# Nanobody mutations against a DUF1934 protein

The target is a DUF1934 domain-containing protein from Lachnospiraceae.

Target sequence: MTKDVLVSIVGYQFDVNEEEATELITSGEYYKKKDKHYILYEEHLMEDEEVTKNIMKIGDGKIELVKRGAGNMTMLFEKDRIHTCAYQTPIGELMVGIHTNQLSIEEKEEEIKACIQYQLEVNGEHISHCEIRIKIQQRN

Starting nanobody, numbered sequentially along the chain: QVQLVESGGGLVQAGGSLRLSCAASGFTISRTFLAWYRQAPGKEREWVAAIVPEVNFLKYADSVKGRFTISRDNAKNTVYLQMNSLKPEDTAVYYCYVQLRRSYWGQGTQVTVSA

A model of the two together, with the target as the first chain:
């Protein structure tokens, strides 16, 4: 895997609208330390002044997504586990619960693919069944 | 530059419906915190409905839950508030709100619900 990578993240929420998919395709930086993959990528919501910085960590049967910007959030995915995090919003703190049903990670020299199926809770209330598909590709 | 332009306010009888629109420019709404707030005469501005981007979660104030629906059209870069079963208590100026690095507000649109 090269330092420069293409990051593809597609998120689905079911039970609300199956066409409500979110998609991010962007350039990122790849690092490997202590048997973990680190992918750094940015989201530009407007010109360079409004940047969200993201860190994706893949290893030990877990995937962690850390977002820092207008809102800060950490999502931790681990099969058959519930992880919670506080999510600060302008309307107050939300307690986000993630119960991961399935987590698959396929690693190749030039590519990492992951698929995450999880249940989303907010403040203890079930919201939806979700799926995230991740693809990290070598670039050059 | 960020711009928010609200429309769709007006006078309506109790039990009626209105749809507010907020046309956004200078940023992409699909991954931003979006909300509607309202301010009645002599009261503090209060949150009404929000879209929380990372979890694609819609949240409503208890006073409007089941009657109001927040939505967005990413192709038009526009946020909506569908207001049904309106009550005189819903009379307020309604503001579109976006949280980027800083807060951005529209100029507001008046909603008046007559008995």
């Amino acid at each position: 895997m090269t330092k420069d990578v293409l990051v593809s993240i597609v998120g689905y929420q079911f039970d609300v609208n199956e066409e409500e998919a979110t998609e991010l395709i962007t350039s990122g930086e790849y690092y490997k330390k202590k048997d973990k993959h680190y992918i750094l990528y940015e989201e530009h919501l407007m010109e360079d002044e409004e940047v969200t910085k993201n860190i994706m960590k893949i290893g030990d049967g877990k995937i962690e997504l850390v977002k820092r910007g207008a809102g800060n959030m950490t999502m931790l995915f681990e099969k058959d586990r519930i992880h919670t995090c506080a999510y600060q919003t302008p309307i107050g703190e939300l307690m986000v619960g993630i119960h991961t049903n399935q987590l698959s990670i396929e690693e190749k020299e030039e590519e990492i693919k992951a698929c995450i199926q999880y249940q989303l809770e907010v403040n203890g209330e079930h919201i939806s069944h979700c799926e995230i598909r991740i693809k990290i590709q070598q670039r050059n | 530059q960020v711009q928010l332009v609200e429309s769709g306010g007006g006078l309506v009888q109790a039990g009626g419906s209105l749809r507010l629109s907020c046309a956004a420019s200078g940023f992409t709404i699909s991954r931003t915190f979006l909300a509607w707030y309202r301010q009645a005469p002599g009261k503090e501005r209060e949150w009404v409905a929000a879209i929380v981007p990372e979890v694609n979660f819609l949240k409503y104030a208890d006073s409007v839950k089941g009657r109001f629906t927040i939505s967005r059209d990413n192709a038009k870069n526009t946020v909506y508030l569908q207001m049904n079963s309106l009550k005189p208590e819903d009379t307020a100026v309604y503001y579109c709100y976006v949280q980027l690095r800083r807060s951005y507000w529209g100029q507001g649109t008046q909603v008046t619900v007559s008995a």

Every structure and binding outcome here is a computer prediction, not a measurement.

## Design 1

Q: In the starting nanobody, the first reference, Glu54 salt-bridges target Lys67 and touches Met73 and Tyr87, but lies near negatively charged Glu43. What does p.Glu54Met do?

A: Predicted binding is essentially unchanged, so the reference stays. Methionine packs against target Lys67 and Met73. Relief from repulsion may offset the lost salt bridge.

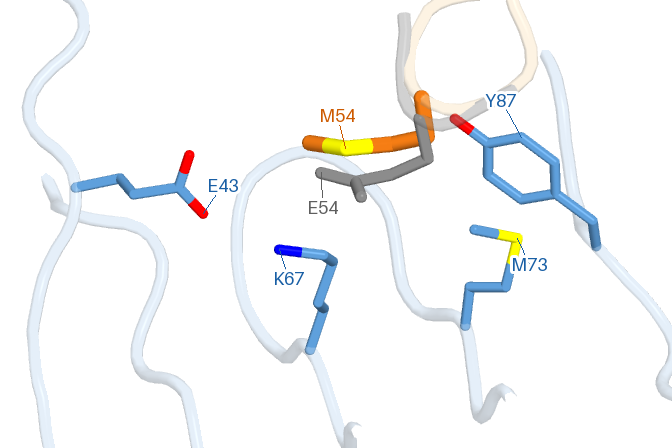
p.Glu54Met (old side chain gray, new orange) is shown with target Glu43, Lys67, Met73 and Tyr87 (blue). These views use one predicted model apiece and draw its polar contacts as dashes; some don't hold up in repeat predictions, and the text doesn't count them.

## Design 2

Q: Binder Glu54 pairs with target Lys67, Phe57 touches target Leu94, Val122 and Ile127, and Gln99 meets target Pro90. How does p.Glu54Met + p.Phe57Tyr + p.Gln99Leu fare?

A: It scores about level with the reference and is set aside. The salt bridge goes, but all three positions keep their packing partners.

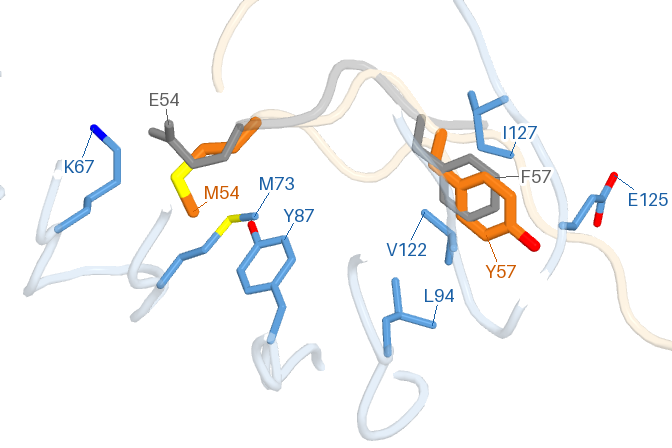
p.Glu54Met + p.Phe57Tyr appears with target Lys67, Met73, Leu94 and Val122.

## Design 3

Q: Ser30 in CDR1 has no stable contact, while Leu100 in CDR3 touches target Leu45 and Glu50. What follows from p.Ser30Arg + p.Leu100Asn?

A: The modelled interface improves, and this becomes the reference. Arg30 touches target Thr22 and hydrogen-bonds to the Ala21 backbone. Asn100 hydrogen-bonds to target Glu49 and meets Met46 and Ala70. Binder Gln1, Val2 and Gly26 gain backbone bonds to target Glu47 or Asp48. Polar contacts probably suit this acidic loop, though the mutations' contributions are not separated here.

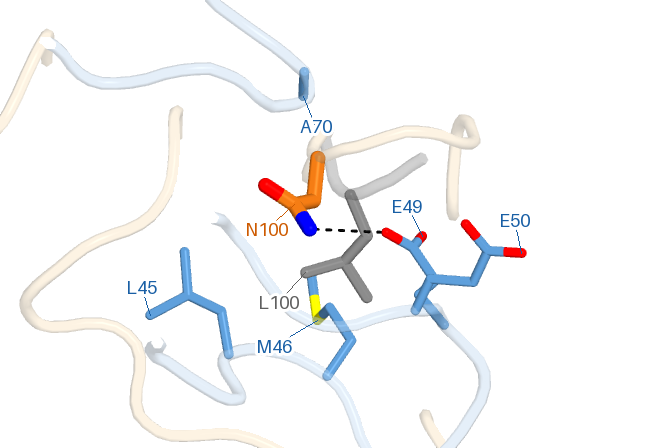
p.Leu100Asn is shown with target Leu45, Met46, Glu49, Glu50 and Ala70.

## Design 4

Q: Binder Phe27 rests on target Met46, Val55 on target Val96, Leu120 and Val122, and Gln99 on target Pro90. What about p.Phe27Ile + p.Val55Phe + p.Gln99Leu?

A: Predicted binding is reduced. Phe55 reaches target Met73 and Tyr87, but the nanobody shifts, and its Ile27, Gln1 and Val2 lose acidic-loop contacts. Bulk at 55 or the missing ring at 27 could be responsible.

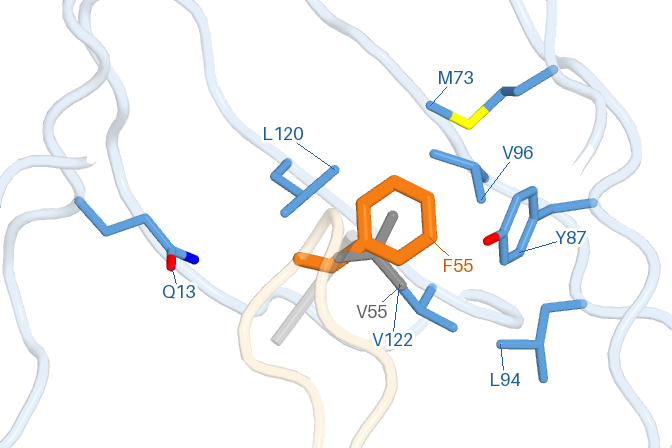
p.Val55Phe appears with target Met73, Tyr87, Val96 and Leu120.

## Design 5

Q: Binder Thr32 touches target Met46, while Val55 and Phe57 share the target's hydrophobic patch of Leu94, Val96, Leu120 and Val122. How does p.Thr32Val + p.Val55Leu + p.Phe57Tyr compare?

A: It is superior by the score and becomes the reference. Leu55 keeps valine's partners, Tyr57 adds target Ile127, and Val32 only grazes target Leu45 and Met46. The patch may be better filled, but no single mutation can be credited.

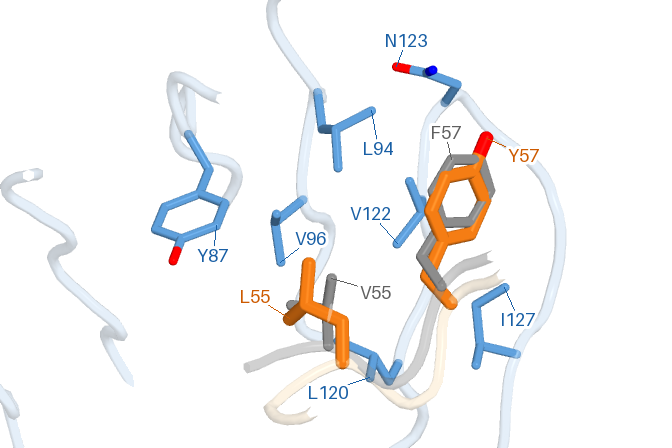
p.Val55Leu + p.Phe57Tyr is shown with target Leu94, Val96, Leu120, Val122 and Ile127.

## Design 6

Q: Binder Arg30 skims target residues 20–22, Glu54 pairs with target Lys67, and Asn100 bonds to target Glu49. What does p.Arg30Gly + p.Glu54Ala + p.Asn100Leu do?

A: It scores below the reference. Gly30 makes no lasting contact, and Ala54 and Leu100 make only faint ones. Losing both the salt bridge and the hydrogen bond is a likely cause.

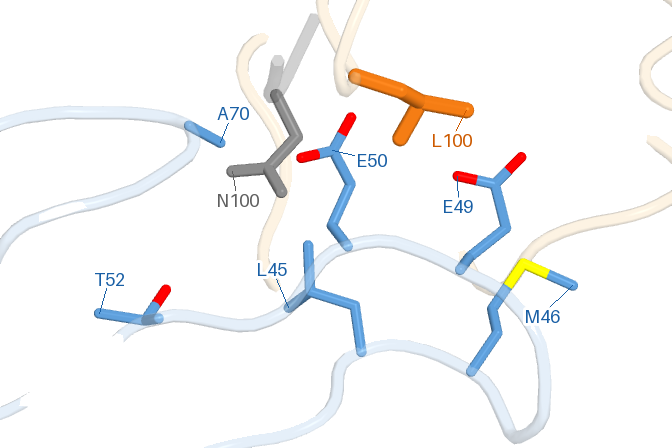
p.Asn100Leu appears with target Met46, Glu49 and Glu50.

## Design 7

Q: Binder Leu55 and Tyr57 cover the hydrophobic patch, and Tyr104 touches target Met46 and hydrogen-bonds to Glu49. What happens with p.Leu55Met + p.Tyr57Asn + p.Tyr104Ser?

A: The modelled interface deteriorates sharply. Met55 still packs, but Asn57 only brushes target Val122 and Ile127, and Ser104 disengages. Small polar side chains probably cannot replace the two rings.

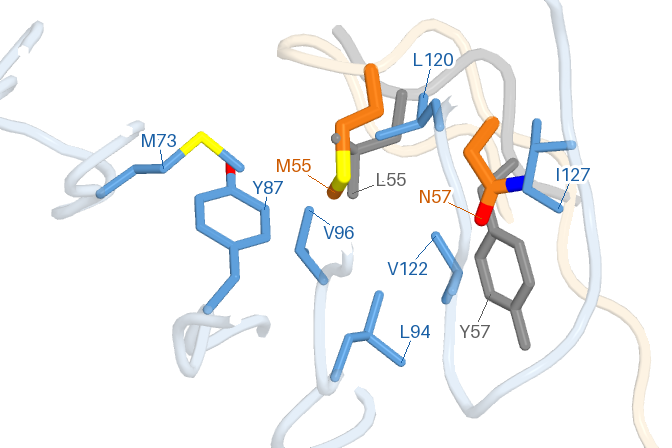
p.Leu55Met + p.Tyr57Asn is shown with target Val96, Leu120, Val122 and Ile127.

## Design 8

Q: Binder Tyr57 lies on target Leu94, Val122 and Ile127, and Tyr104 on target Met46 and Glu49. How does p.Tyr57Met + p.Tyr104Gln fare?

A: This design is inferior by the score. Met57 keeps target Val122 and Ile127 but loses Leu94, and Gln104 finds no steady partner. Flexible chains seem to cover these surfaces less well than rings.

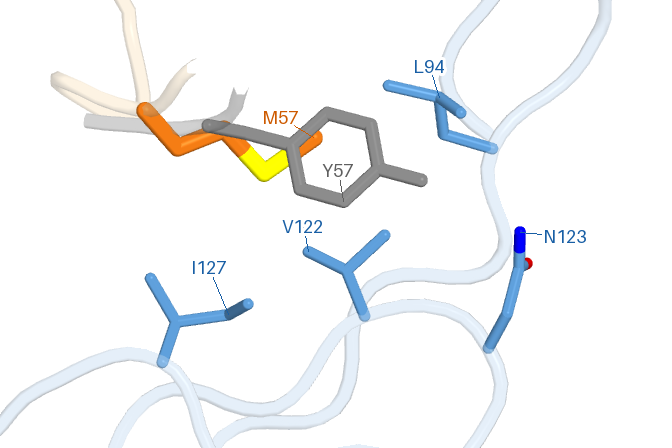
p.Tyr57Met appears with target Leu94, Val122 and Ile127.

## Design 9

Q: In CDR1, Phe27 contacts target Met46 and Thr28 grazes target Leu45. What is the effect of p.Phe27Leu + p.Thr28Asn?

A: Predicted binding is reduced. Asn28 now meets target Met46, which Leu27 hardly reaches, and binder Gln1 and Val2 lose their backbone bonds to the acidic loop. The ring may help position the nanobody's N-terminus.

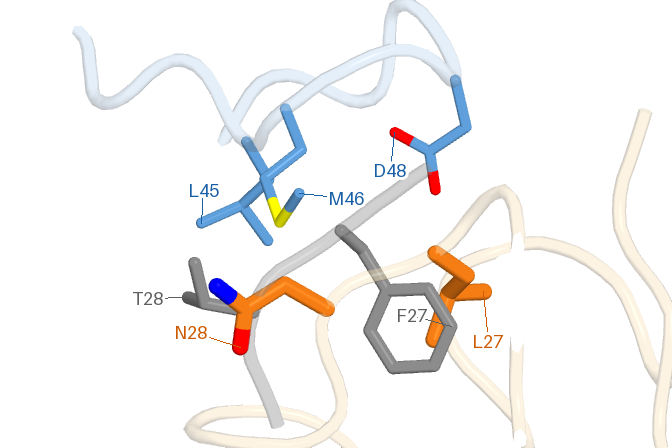
p.Phe27Leu + p.Thr28Asn is shown with target Leu45, Met46 and Asp48.

## Design 10

Q: Binder Arg31 salt-bridges target Glu43, while Arg101 contacts target residues 49–51, Gly69 and Ala70. What does p.Arg31Asn + p.Arg101Lys change?

A: Predicted binding is about the same, and the reference stays. Lys101 keeps hydrogen bonds to target residues 49–51. The salt bridges to target Glu43 and Lys67 both disappear, suggesting that neither is essential.

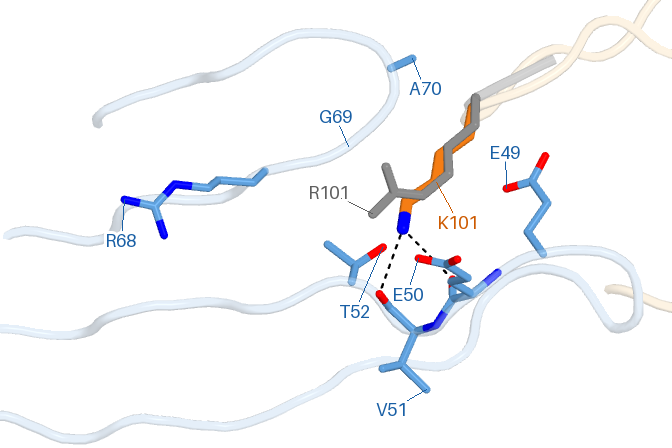
p.Arg101Lys appears with target Glu49, Glu50, Val51, Gly69 and Ala70.

## Design 11

Q: Binder Phe27 touches target Met46, and Arg102 hydrogen-bonds to target Asp48 and Glu49. How does p.Phe27Tyr + p.Arg102Trp compare?

A: It scores below the reference. Neither new residue holds a contact, and the binder's N-terminal bonds are lost. Tryptophan may suit the acidic loop less than arginine, or the hydroxyl at 27 may fit poorly.

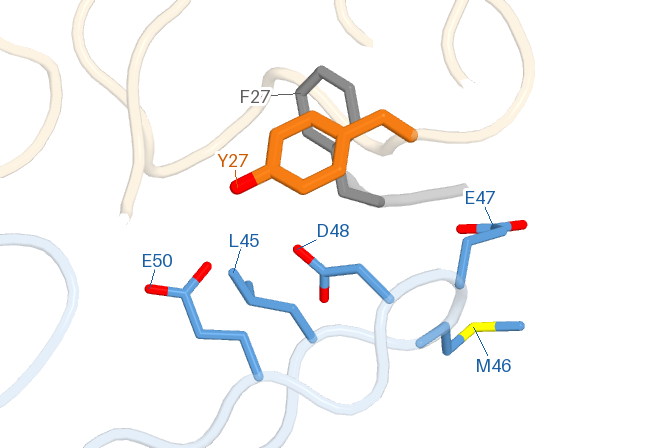
p.Phe27Tyr is shown with target Met46, Glu47 and Asp48.

## Design 12

Q: Binder Gly26 bonds backbone to backbone with target Glu47. What follows from p.Gly26Phe?

A: The modelled interface deteriorates. Phe26 merely brushes target Met46, and the backbone bond goes, along with those from binder Gln1 and Val2. Glycine probably allows a close approach that a bulky residue prevents.

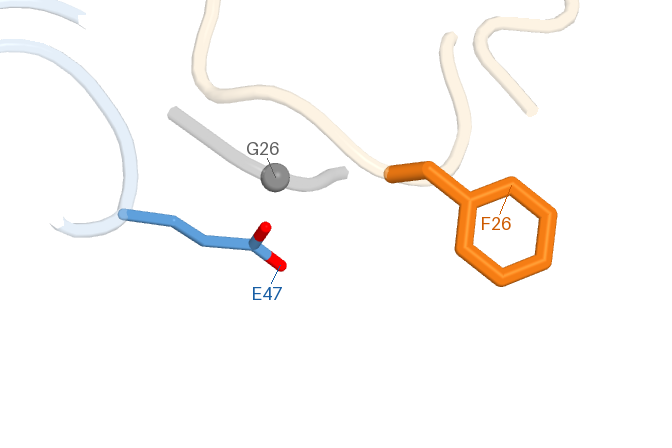
p.Gly26Phe appears with target Glu47.

## Design 13

Q: Binder Phe27 and Arg102 contact the acidic loop, while Phe33 lies against target Thr89, Pro90 and Ile91. What about p.Phe27Ser + p.Phe33Tyr + p.Arg102Pro?

A: Predicted binding is greatly reduced. Although Ser27 hydrogen-bonds to target Glu47, Tyr33 loses target Thr89 and Pro102 disengages. Proline cannot donate hydrogen bonds and may distort CDR3, though its share of the loss is uncertain.

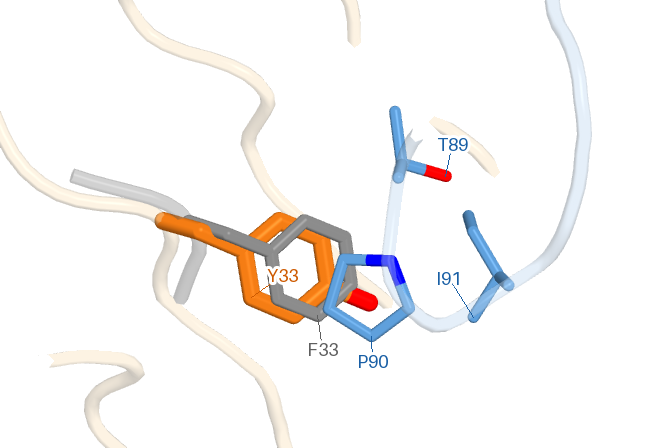
p.Phe33Tyr is shown with target Thr89, Pro90 and Ile91.

## Design 14

Q: Pro53 in CDR2 has no consistent target contact. What does p.Pro53Gly do?

A: The design scores above the reference and replaces it. Gly53 makes no contact either, but binder Val52 gains target Thr89 and Leu94, and Arg30 gains target Thr22. Binder Val2 and Gly26 lose their backbone bonds to the target. A more flexible CDR2 may settle well enough to outweigh those losses.

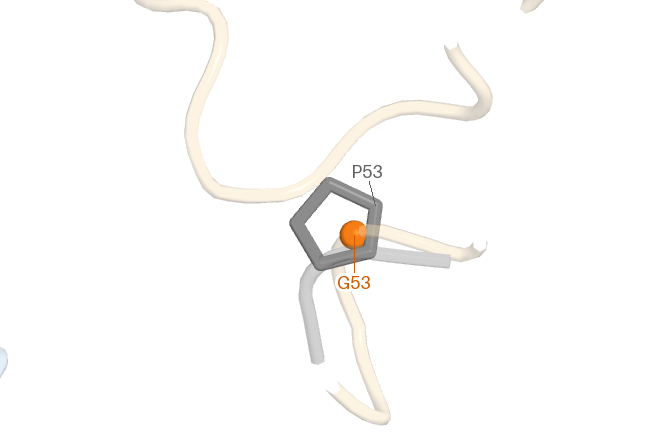
p.Pro53Gly appears with no target residue near enough to draw.

## Design 15

Q: Binder Phe33 covers target residues 89–91, while Arg101 and Tyr104 hydrogen-bond to the acidic loop. How does p.Phe33Tyr + p.Arg101Ile + p.Tyr104Thr fare?

A: It is far inferior by the score. Ile101 touches target Glu50 and Ala70 without hydrogen bonds, Thr104 loses contact, and Tyr33 again misses target Thr89. Dismantling CDR3's polar network probably contributes.

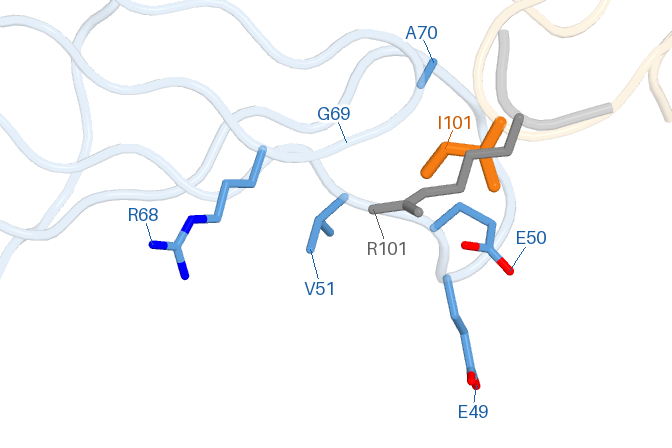
p.Arg101Ile is shown with target Glu49, Glu50, Val51 and Ala70.

## Design 16

Q: Binder Asn100 bonds to target Glu49 and touches Met46 and Ala70. What happens with p.Asn100Leu alone?

A: Predicted binding is reduced. Leu100 meets only target Glu50, and neighbouring Arg101 loses hydrogen bonds to target Glu49 and Glu50. This reversal isolates the benefit of asparagine, which likely helps align CDR3 with the loop.

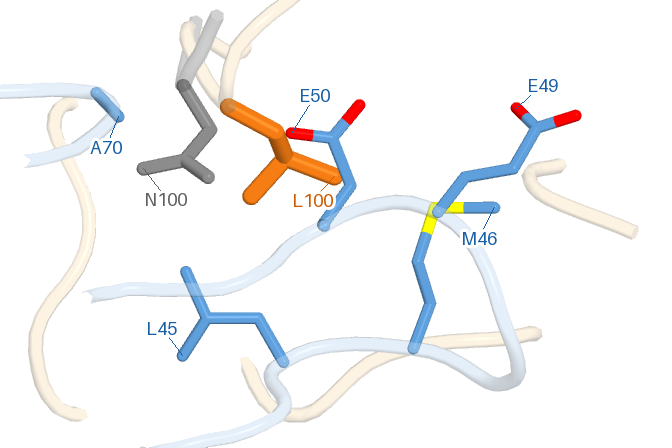
p.Asn100Leu appears with target Met46, Glu49, Glu50 and Ala70.

## Design 17

Q: Ala50 in CDR2 just reaches target Ile91. What is the effect of p.Ala50Ile?

A: Predicted binding is roughly unchanged, and the mutation is not kept. Ile50 packs against target Ile91, but binder Lys59 loses that contact and Val52 loses target Thr89 and Leu94. Gains and losses appear to cancel.

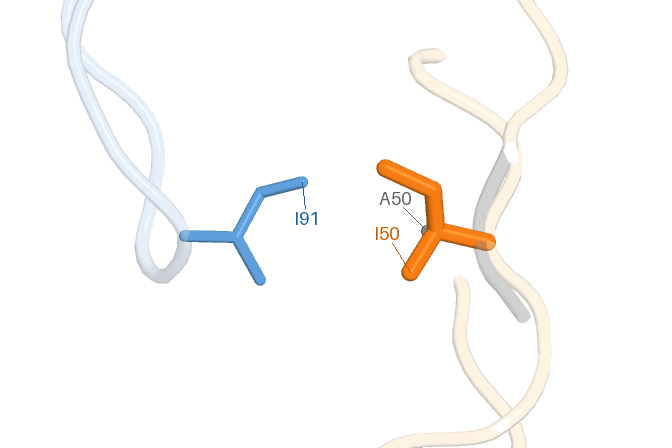
p.Ala50Ile is shown with target Ile91.

## Design 18

Q: Binder Tyr57 spans target Leu94, Val122 and Ile127. How does p.Tyr57Pro compare?

A: It scores far below the reference. Pro57 retains only target Val122. Proline probably leaves much of the patch uncovered and may also bend CDR2.

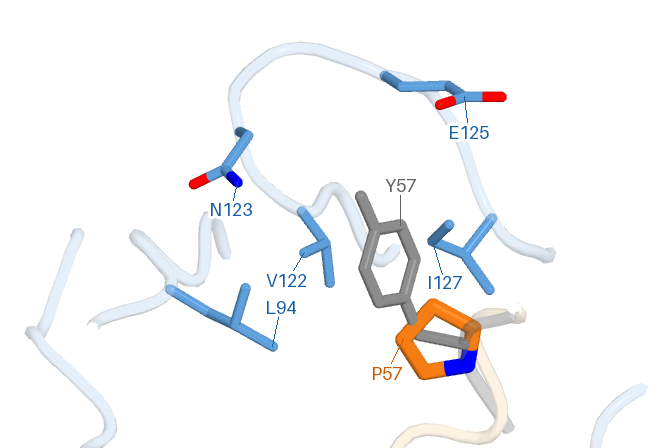
p.Tyr57Pro appears with target Leu94, Val122 and Ile127.

## What the predictions favor

Design 14 is the best overall, carrying p.Ser30Arg + p.Thr32Val + p.Pro53Gly + p.Val55Leu + p.Phe57Tyr + p.Leu100Asn. It scores far above the start, and its interface is predicted with confidence.

Final sequence: QVQLVESGGGLVQAGGSLRLSCAASGFTIRRVFLAWYRQAPGKEREWVAAIVGELNYLKYADSVKGRFTISRDNAKNTVYLQMNSLKPEDTAVYYCYVQNRRSYWGQGTQVTVSA

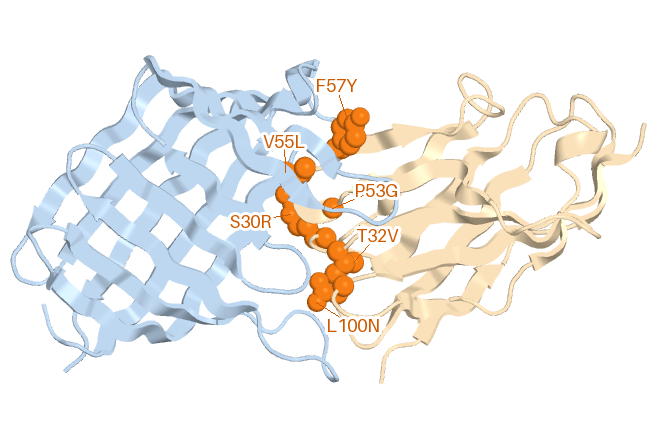
The final complex shows the target in pale blue and the binder in pale orange, with mutated side chains as orange spheres.

On the target's hydrophobic surfaces, the predictions favor nonpolar cover: binder Leu55 against target Val96 and Leu120, an aromatic ring at 57 across target Leu94, Val122 and Ile127, and Phe33 against target residues 89–91. Glycine is preferred to proline at binder position 53, apparently helping Val52 to pack.

Along the target's acidic loop, they favor hydrogen bonding from CDR3: Asn100, arginine or lysine at 101, Arg102 and Tyr104. Binder Gly26 and Phe27 are best retained nearby, while the salt bridges from Arg31 and Glu54 seem replaceable.

Single mutations argue against phenylalanine at binder position 26, proline at 57 and leucine at 100. Designs that replace Phe27, Phe33, Arg102 or Tyr104 also score lower, though that evidence comes only from combined mutations.